# Substitutions in a minibinder against an HTH LytTR-type domain

The target is an HTH LytTR-type domain-containing protein from Fructilactobacillus lindneri.

Target sequence: MKIYFNIKDSFIDPFVTINAKEKTKSLEELAVDIERITKQKLIYGYVDNQKFAIPLQEIIRFYTYQNIVYCKTDRQNYRIKQRIYQLNNLLSAKEFVQISSSEVVNLDYVKQFSLSKLGSYEVRLKNNEILFASRRFVQKIKRELI

Starting minibinder: MSEHEIEVVATVLQLSRAEAERWLRDPEARRAFGRRMLEFRDRSPEDLLIHFAFGARMAAARGYRLEFVLPDAESDDPERRSGGIVLTPL

Predicted structure:
């Protein structure tokens, strides 16, 4: 499929048109994906049974504590319904990276990555929290570079 | 050189702010950094690759492509002549 930009001052809001001989199932799935990508991204979290809509850009990290997944923001920690492995389908790999079986971090909040003299991989956040990356997940990040 | 660009270099290459500014301004600082990275590769090649891979992800999150390039003394581009680490806007 070829993509072209048609830029005119007369267009107030951007829009997408799919041009094809017929409307196929694969094109319908593409249209759904485009709508999902262009919508504001958020996730729902809970504090004391109160439901909150949390913009993904405000989430510093997701972590597991006692088999419950939480997301951390500057305001507070929220319980979320998703398991860590389900987050991969909801999150952009450009913005979030899983660094261990129990930790997903927002790359915009990462200040430093280092190997300690004890051989552990440390991820320092802008708030000076230190997270530990497992070798398995760091190897996955390395493979995705190539 | 913008404030954003300085912050990206400092974060991705794990330099102080002053070192990042010098890296951006001074081709010799870029060459020295590149030589240091190559020496580290010879001693700890896996650790360098892991460090670079994470750095590439951090750069991409900030709108930059991180590349390692070989020196090309005949290039018209000063960064290509010195080689090493190159950051390019996406």
């Amino acid at each position: 499929m070829k993509i072209y930009f048609n830029i005119k001052d007369s267009f107030i809001d951007p829009f997408v048109t799919i041009n094809a001989k017929e409307k196929t199932k694969s094109l319908e799935e593409l249209a759904v994906d485009i709508e999902r990508i262009t919508k504001q991204k958020l996730i729902y979290g809970y504090v004391d049974n109160q439901k909150f809509a949390i913009p993904l850009q405000e989430i510093i990290r997701f972590y597991t504590y006692q088999n419950i997944v939480y997301c951390k923001t500057d305001r507070q920690n929220y319980r979320i319904k998703q398991r860590i492995y389900q987050l991969n389908n909801l999150l952009s790999a450009k913005e979030f990276v899983q660094i261990s079986s129990s930790e997903v971090v927002n790359l915009d909040y990462v200040k430093q990555f280092s190997l300690s003299k004890l051989g552990s991989y440390e991820v320092r956040l802008k708030n000076n929290e230190i997270l530990f990356a497992s070798r398995r997940f760091v190897q996955k990040i390395k493979r995705e570079l190539i | 050189m913008s404030e954003h660009e300085i912050e990206v270099v400092a974060t991705v290459l794990q330099l102080s702010r002053a070192e990042a500014e010098r890296w951006l301004r001074d081709p010799e600082a870029r060459r020295a950094f590149g030589r240091r990275m190559l020496e580290f590769r010879d001693r700890s090649p896996e650790d360098l690759l892991i460090h670079f891979a994470f750095g590439a992800r951090m750069a991409a999150a900030r709108g930059y492509r991180l590349e390692f390039v070989l020196p090309d003394a005949e290039s018209d581009d000063p960064e290509r002549r010195s080689g090493g680490i190159v950051l390019t806007p996406l």

Every structure and outcome here is computed, with none measured by experiment.

## The first turns of helix 4

In the binder's helix 4, Ile50 rests against target Phe113, Tyr121 and Val138, and Phe52 against target Leu145. How does a candidate with I50R and F52Q compare with the starting design?

Prediction: It comes out behind, with no reliable binding pose. Both substitutions put polar groups against nonpolar surfaces, so either could be responsible. The starting design remains the incumbent, the best so far.

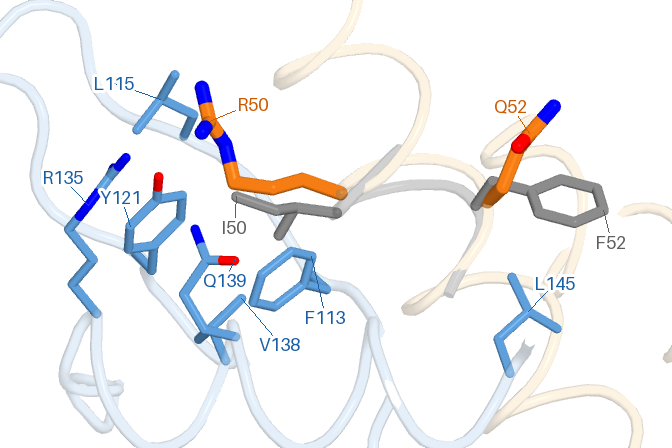
I50R and F52Q, laid onto the earlier pose near target Phe113, Tyr121 and Leu145, with old side chains gray, new ones orange and target residues blue. Here and below, any dashes link polar atoms that lie close in one sampled model; the text follows the consensus of the predictions, so the two can differ.

Binder Glu46 forms a salt bridge with target Arg135 and a hydrogen bond with Gln139. What does shortening it with E46D do?

Prediction: Predicted binding is much stronger, and this candidate becomes the incumbent. Asp46 keeps both interactions and adds a salt bridge to target Lys142. The shorter side chain probably holds its negative charge where both positive residues can reach it.

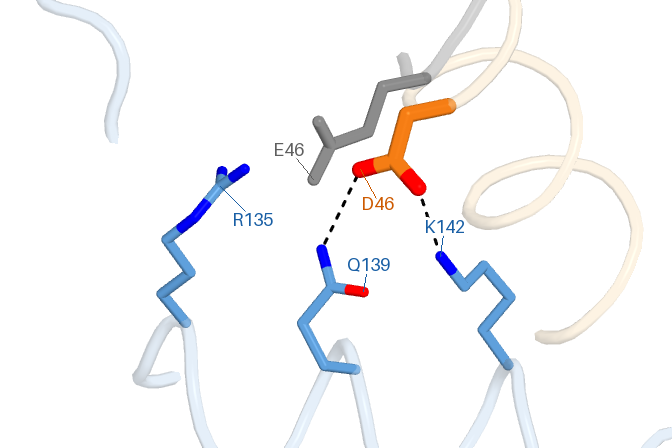
E46D with target Arg135, Gln139 and Lys142.

## Helix 4 and the target's nonpolar patch

Binder Phe54 sits among target Ile99, Phe113, Val123 and Ile141, while binder Ala61 touches target Leu107. What follows from F54M with A61D?

Prediction: The candidate falls far behind, and its placement is uncertain. Methionine may fill the pocket less well than a flat ring, or aspartate may be poorly suited to a leucine neighbor.

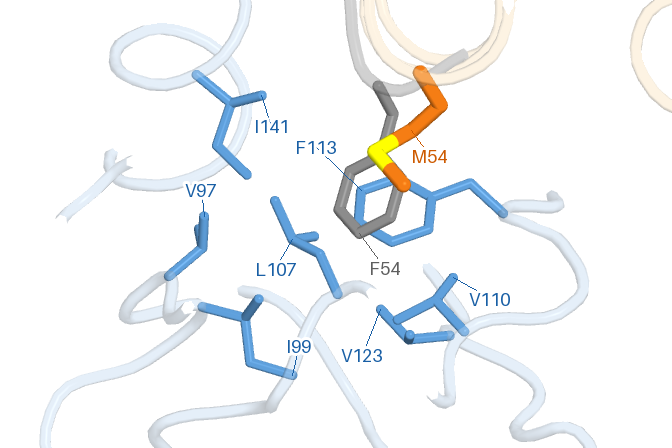
F54M among target Ile99, Phe113, Val123 and Ile141.

Glu7, in binder helix 1, pairs with target Lys126. Binder Arg62 hydrogen-bonds to the backbone of target Leu107 and Val110, but lies near the like charge of Lys126. How do E7Q and R62W fare together?

Prediction: Predicted binding is greatly reduced, and no dependable pose emerges. Losing the salt bridge, arginine's hydrogen bonds or both may outweigh any relief from repulsion.

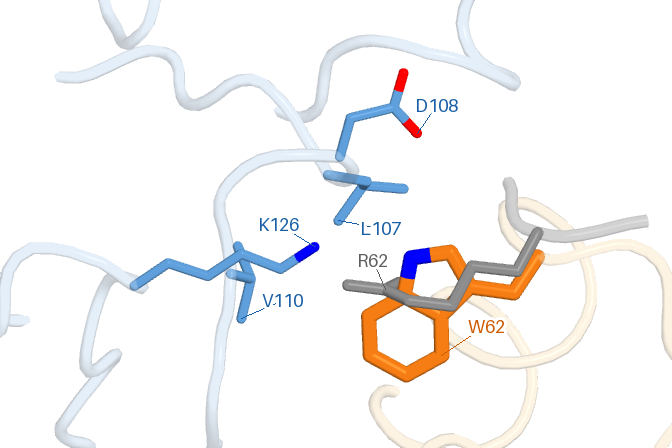
R62W near target Leu107, Val110 and Lys126.

In the incumbent, binder Ile50 touches target Lys142 as well as Phe113, Tyr121 and Val138. What happens with I50Y alone?

Prediction: Predicted binding is much weaker, and the binder has no clear position. Tyrosine's long ring and hydroxyl probably fit badly in a space that accommodates a compact, branched side chain.

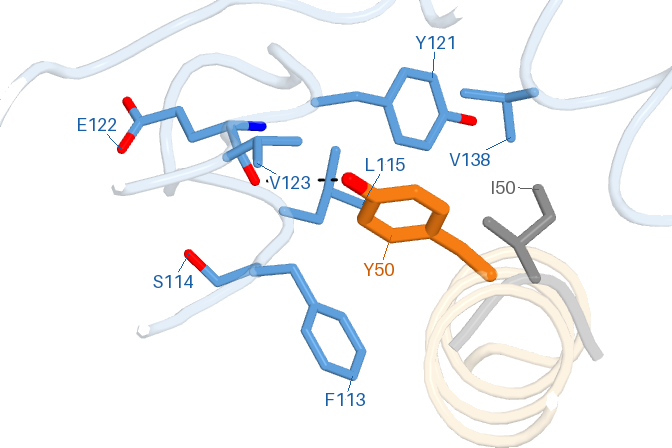
I50Y near target Phe113, Tyr121 and Val138.

The next candidate combines E7Q with F54W, changing the binder's partner for target Lys126 and its ring against target Ile99, Phe113, Val123 and Ile141. Where does it land?

Prediction: It lands far behind the incumbent, without a trustworthy pose. Tryptophan may crowd the pocket, but E7Q also appeared in an earlier losing pair and could contribute.

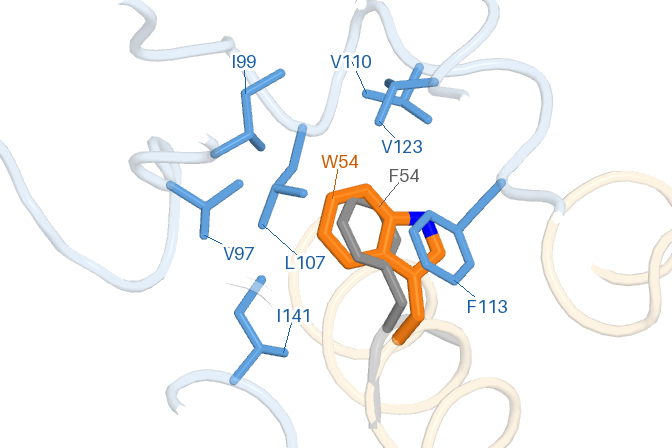
F54W among target Ile99, Phe113, Val123 and Ile141.

Binder Phe52 lies against target Leu145, and binder Phe54 occupies the nonpolar pocket. What if both stay aromatic, through F52W and F54Y?

Prediction: Predicted binding is sharply reduced, and the arrangement of the complex is uncertain. Aromatic character alone seems insufficient: tyrosine's hydroxyl may lack a partner in the pocket, or tryptophan may be too bulky at 52.

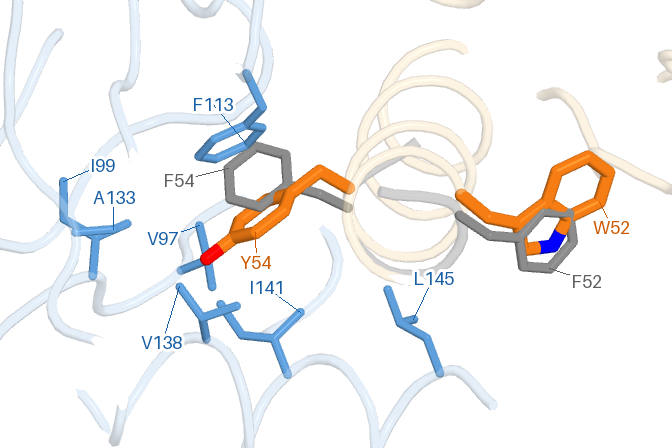
F54Y and F52W near target Ile99, Phe113, Ile141 and Leu145.

F54Q takes the binder's ring out of that pocket, while A61F puts one in place of the methyl group touching target Leu107. What is the net effect?

Prediction: This candidate comes out far behind, with no convincing pose. A polar amide is probably a poor replacement at 54, and phenylalanine may not fit at 61. Their effects cannot be separated.

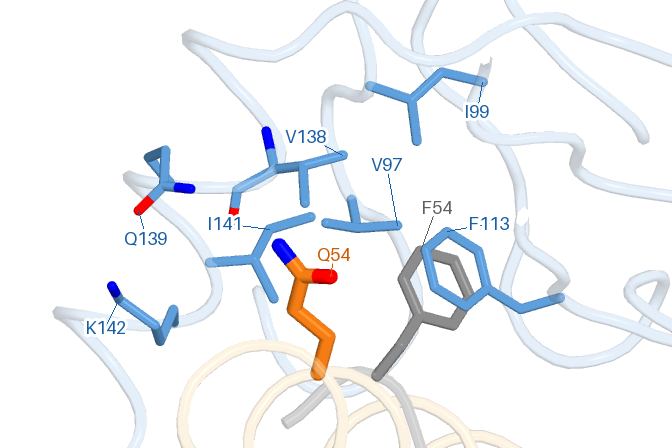
F54Q, laid onto the earlier pose near target Ile99, Phe113 and Ile141.

I50P and F52M replace the binder residues that meet target Phe113, Tyr121, Val138 and Lys142 on one side and Leu145 on the other. How does this pair do?

Prediction: Predicted binding is far weaker, and no pose is well supported. Proline lacks the backbone hydrogen that a helix needs and may distort helix 4, though losing the ring at 52 could also matter.

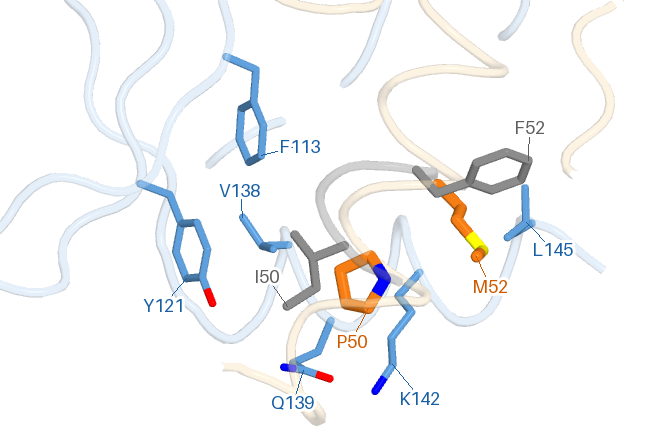
I50P and F52M, laid onto the earlier pose near target Phe113, Val138 and Leu145.

What about I50A, which trims the binder side chain against target Phe113, Tyr121, Val138 and Lys142 to a methyl group?

Prediction: It trails by a wide margin and has no settled pose. Alanine suits helices, so lost packing is the likelier cause. Together with I50Y, this suggests that the site is selective for size and shape.

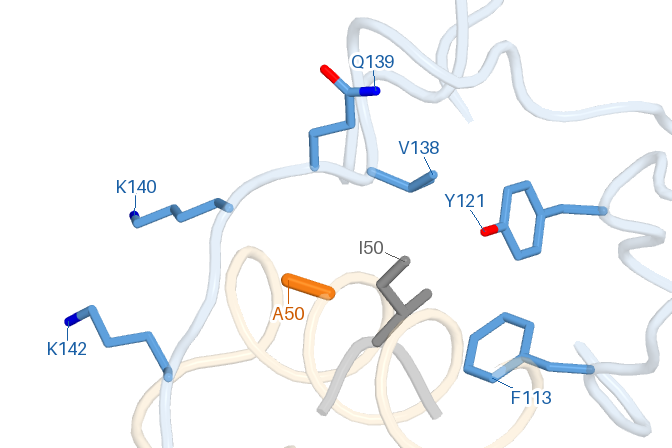
I50A near target Phe113, Tyr121, Val138 and Lys142.

## The flanks of the interface

Binder Leu49 leans on target Lys142, while the binder's terminal Leu90 has no lasting target contact. What do L49M and L90E bring?

Prediction: Predicted binding is improved, and both substitutions pass into the new incumbent. Met49 still lies against Lys142, and Glu90 forms a salt bridge with target Lys94. The new charge pair may help, as may methionine's flexibility, but neither is tested alone.

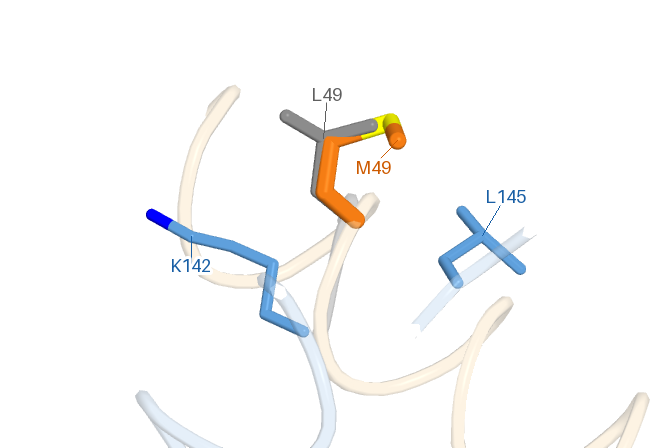
L49M beside target Lys142 and Leu145.

Binder Ala60 only grazes target Lys94. What happens when A60W puts a large ring there?

Prediction: The candidate comes out behind. Trp60 does press against target Ala93 and Lys94, but binder Phe54 loses a contact that it has with target Leu107 in the incumbent. Extra bulk at the edge may shift the helix at the expense of central packing.

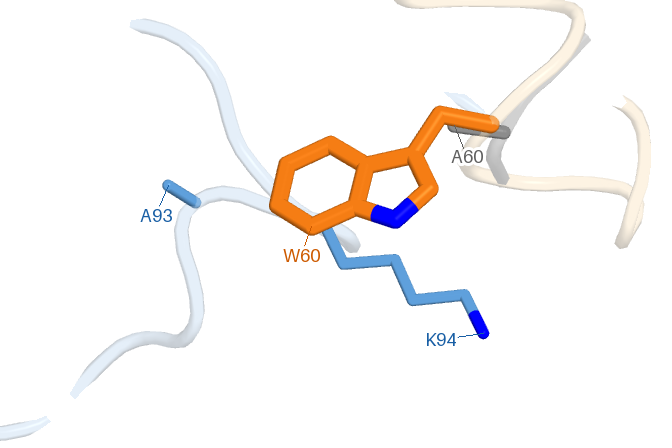
A60W beside target Ala93 and Lys94.

Binder Arg57 hydrogen-bonds to the backbone of target Ala93 and Phe96 and lies along Val97 and Leu107, the last of which also touches binder Ala61. How do R57K and A61L compare?

Prediction: Predicted binding is much weaker, with the pose left in doubt. Lysine keeps the charge but lacks arginine's broad hydrogen-bonding group. Alternatively, leucine may crowd position 61, where every larger residue tried belongs to a losing pair.

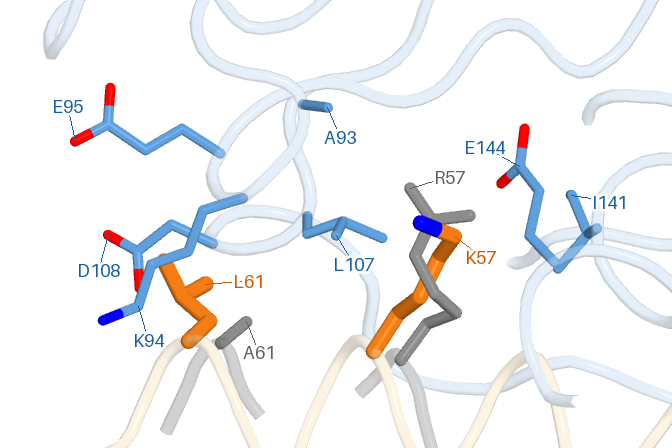
R57K and A61L near target Ala93, Lys94, Leu107 and Glu144.

Binder Asp47 makes only glancing contact with target Leu115 and Tyr121. What comes of neutralizing it with D47N?

Prediction: The candidate drops far behind. Asn47 brushes only Leu115, and binder Phe54 again loses target Leu107. These small changes hardly explain so large a drop, though the negative charge may matter near the target's arginine and lysine residues.

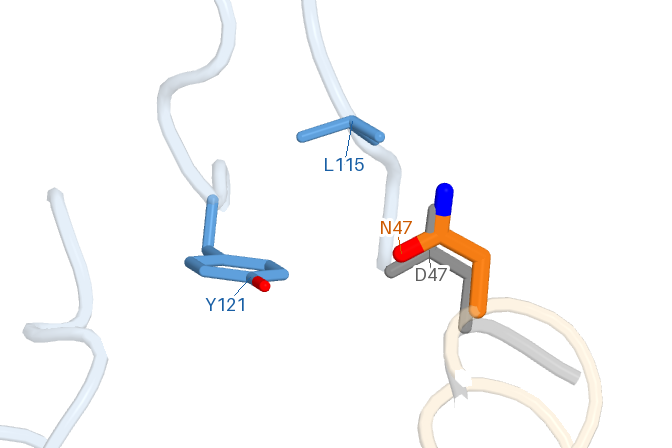
D47N with target Leu115 and Tyr121.

Binder Met49 rests on target Lys142, and binder Ala60 is just within reach of target Lys94. What is the result of M49V with A60K?

Prediction: Predicted binding is greatly reduced, and the binder cannot be placed reliably. Valine is shorter and less favorable in helices, while Lys60 could repel Lys94 or, like tryptophan, take up too much room.

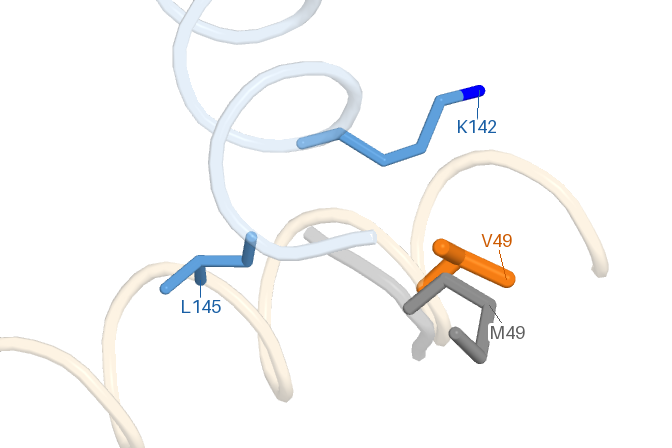
M49V near target Lys142 and Leu145.

Asp42, in binder helix 3, makes no persistent target contact, and binder His51 touches target Phe113 and Ser114. How does a candidate with D42E and H51I fare?

Prediction: It comes out ahead and takes over as the incumbent. Glu42 still has no steady partner, while Ile51 contacts only Phe113. A nonpolar side chain plausibly suits that ring better, though an indirect benefit from D42E cannot be excluded.

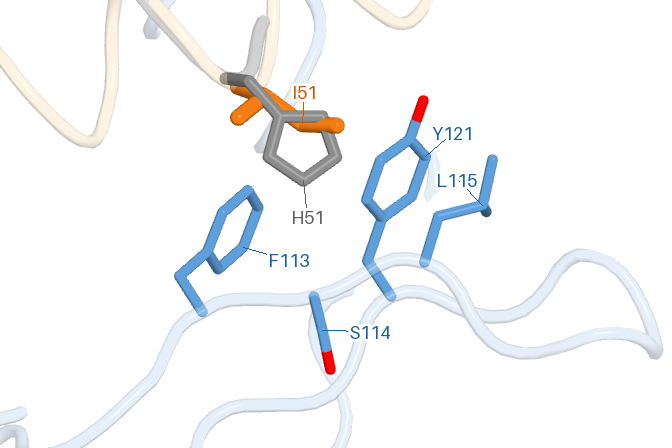
H51I near target Phe113 and Ser114.

## Outside helix 4

Gln14, in a binder loop, hydrogen-bonds to the backbone of target Phe113. What does Q14R change?

Prediction: Predicted binding is essentially unchanged, so the incumbent stays. Arg14 gives up the hydrogen bond and lies against target Ser114, perhaps an even trade.

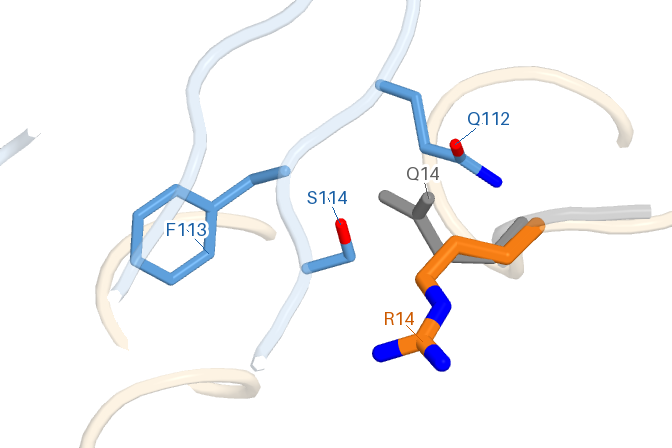
Q14R near target Gln112, Phe113 and Ser114.

Glu79, in binder helix 5, has no regular contact with the target. Does E79L make a difference?

Prediction: The candidate comes out about level and is not carried forward. Leu79 likewise stays clear of the target, which may explain the tie. Binder Ala53 gains a contact with target Lys142, without evident benefit.

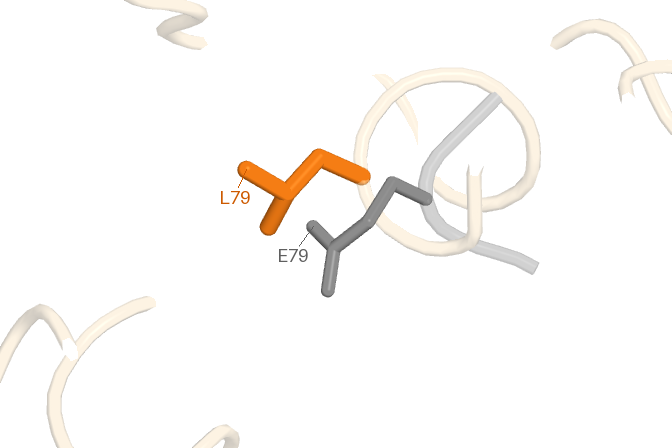
E79L, with no target residue close enough to be drawn.

## What the target asks of a binder

The best design carries D42E, E46D, L49M, H51I and L90E. Its predicted binding is much stronger than the starting design's, and its interface is modelled with confidence.

Final sequence: MSEHEIEVVATVLQLSRAEAERWLRDPEARRAFGRRMLEFRERSPDDLMIIFAFGARMAAARGYRLEFVLPDAESDDPERRSGGIVLTPE

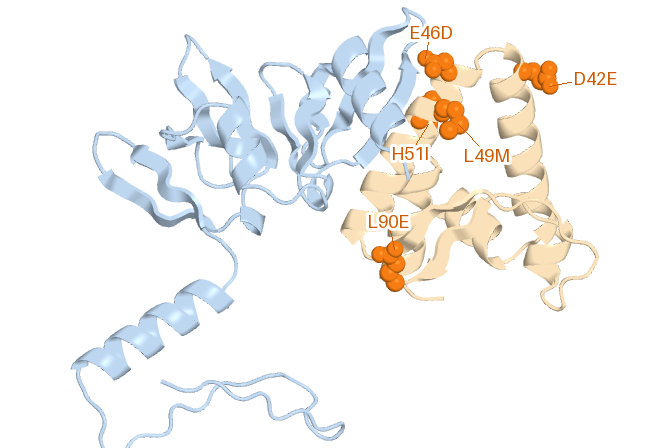
The final complex, with the target pale blue, the binder pale orange and side chains that differ from the start as orange spheres.

The predictions favor an interface carried by binder helix 4, with a closely fitted nonpolar center. Isoleucine suits position 50, against target Phe113, Tyr121 and Val138. Phenylalanine appears to suit 54, among target Val97, Ile99, Leu107, Phe113, Val123 and Ile141, although its replacements were all tested in pairs. Binder Met49, Ile51 and Phe52 extend the packing to target Lys142, Phe113 and Leu145, respectively.

At the start of the helix, the predictions favor aspartate at both 46 and 47. In the final model, Asp46 pairs with target Arg135 and Lys142, while Asp47 pairs with Arg135 and hydrogen-bonds to target Tyr121. At the other end, binder Arg57 and Arg62 bond to the target backbone and seem worth keeping. Glu90's salt bridge is absent from the final model, so its role is less certain.

The predictions argue against enlarging or shrinking Ile50, neutralizing Asp47 and adding bulk at 60. With only paired substitutions as evidence, they also discourage replacing Phe52 or Phe54, or putting anything larger than alanine at 61.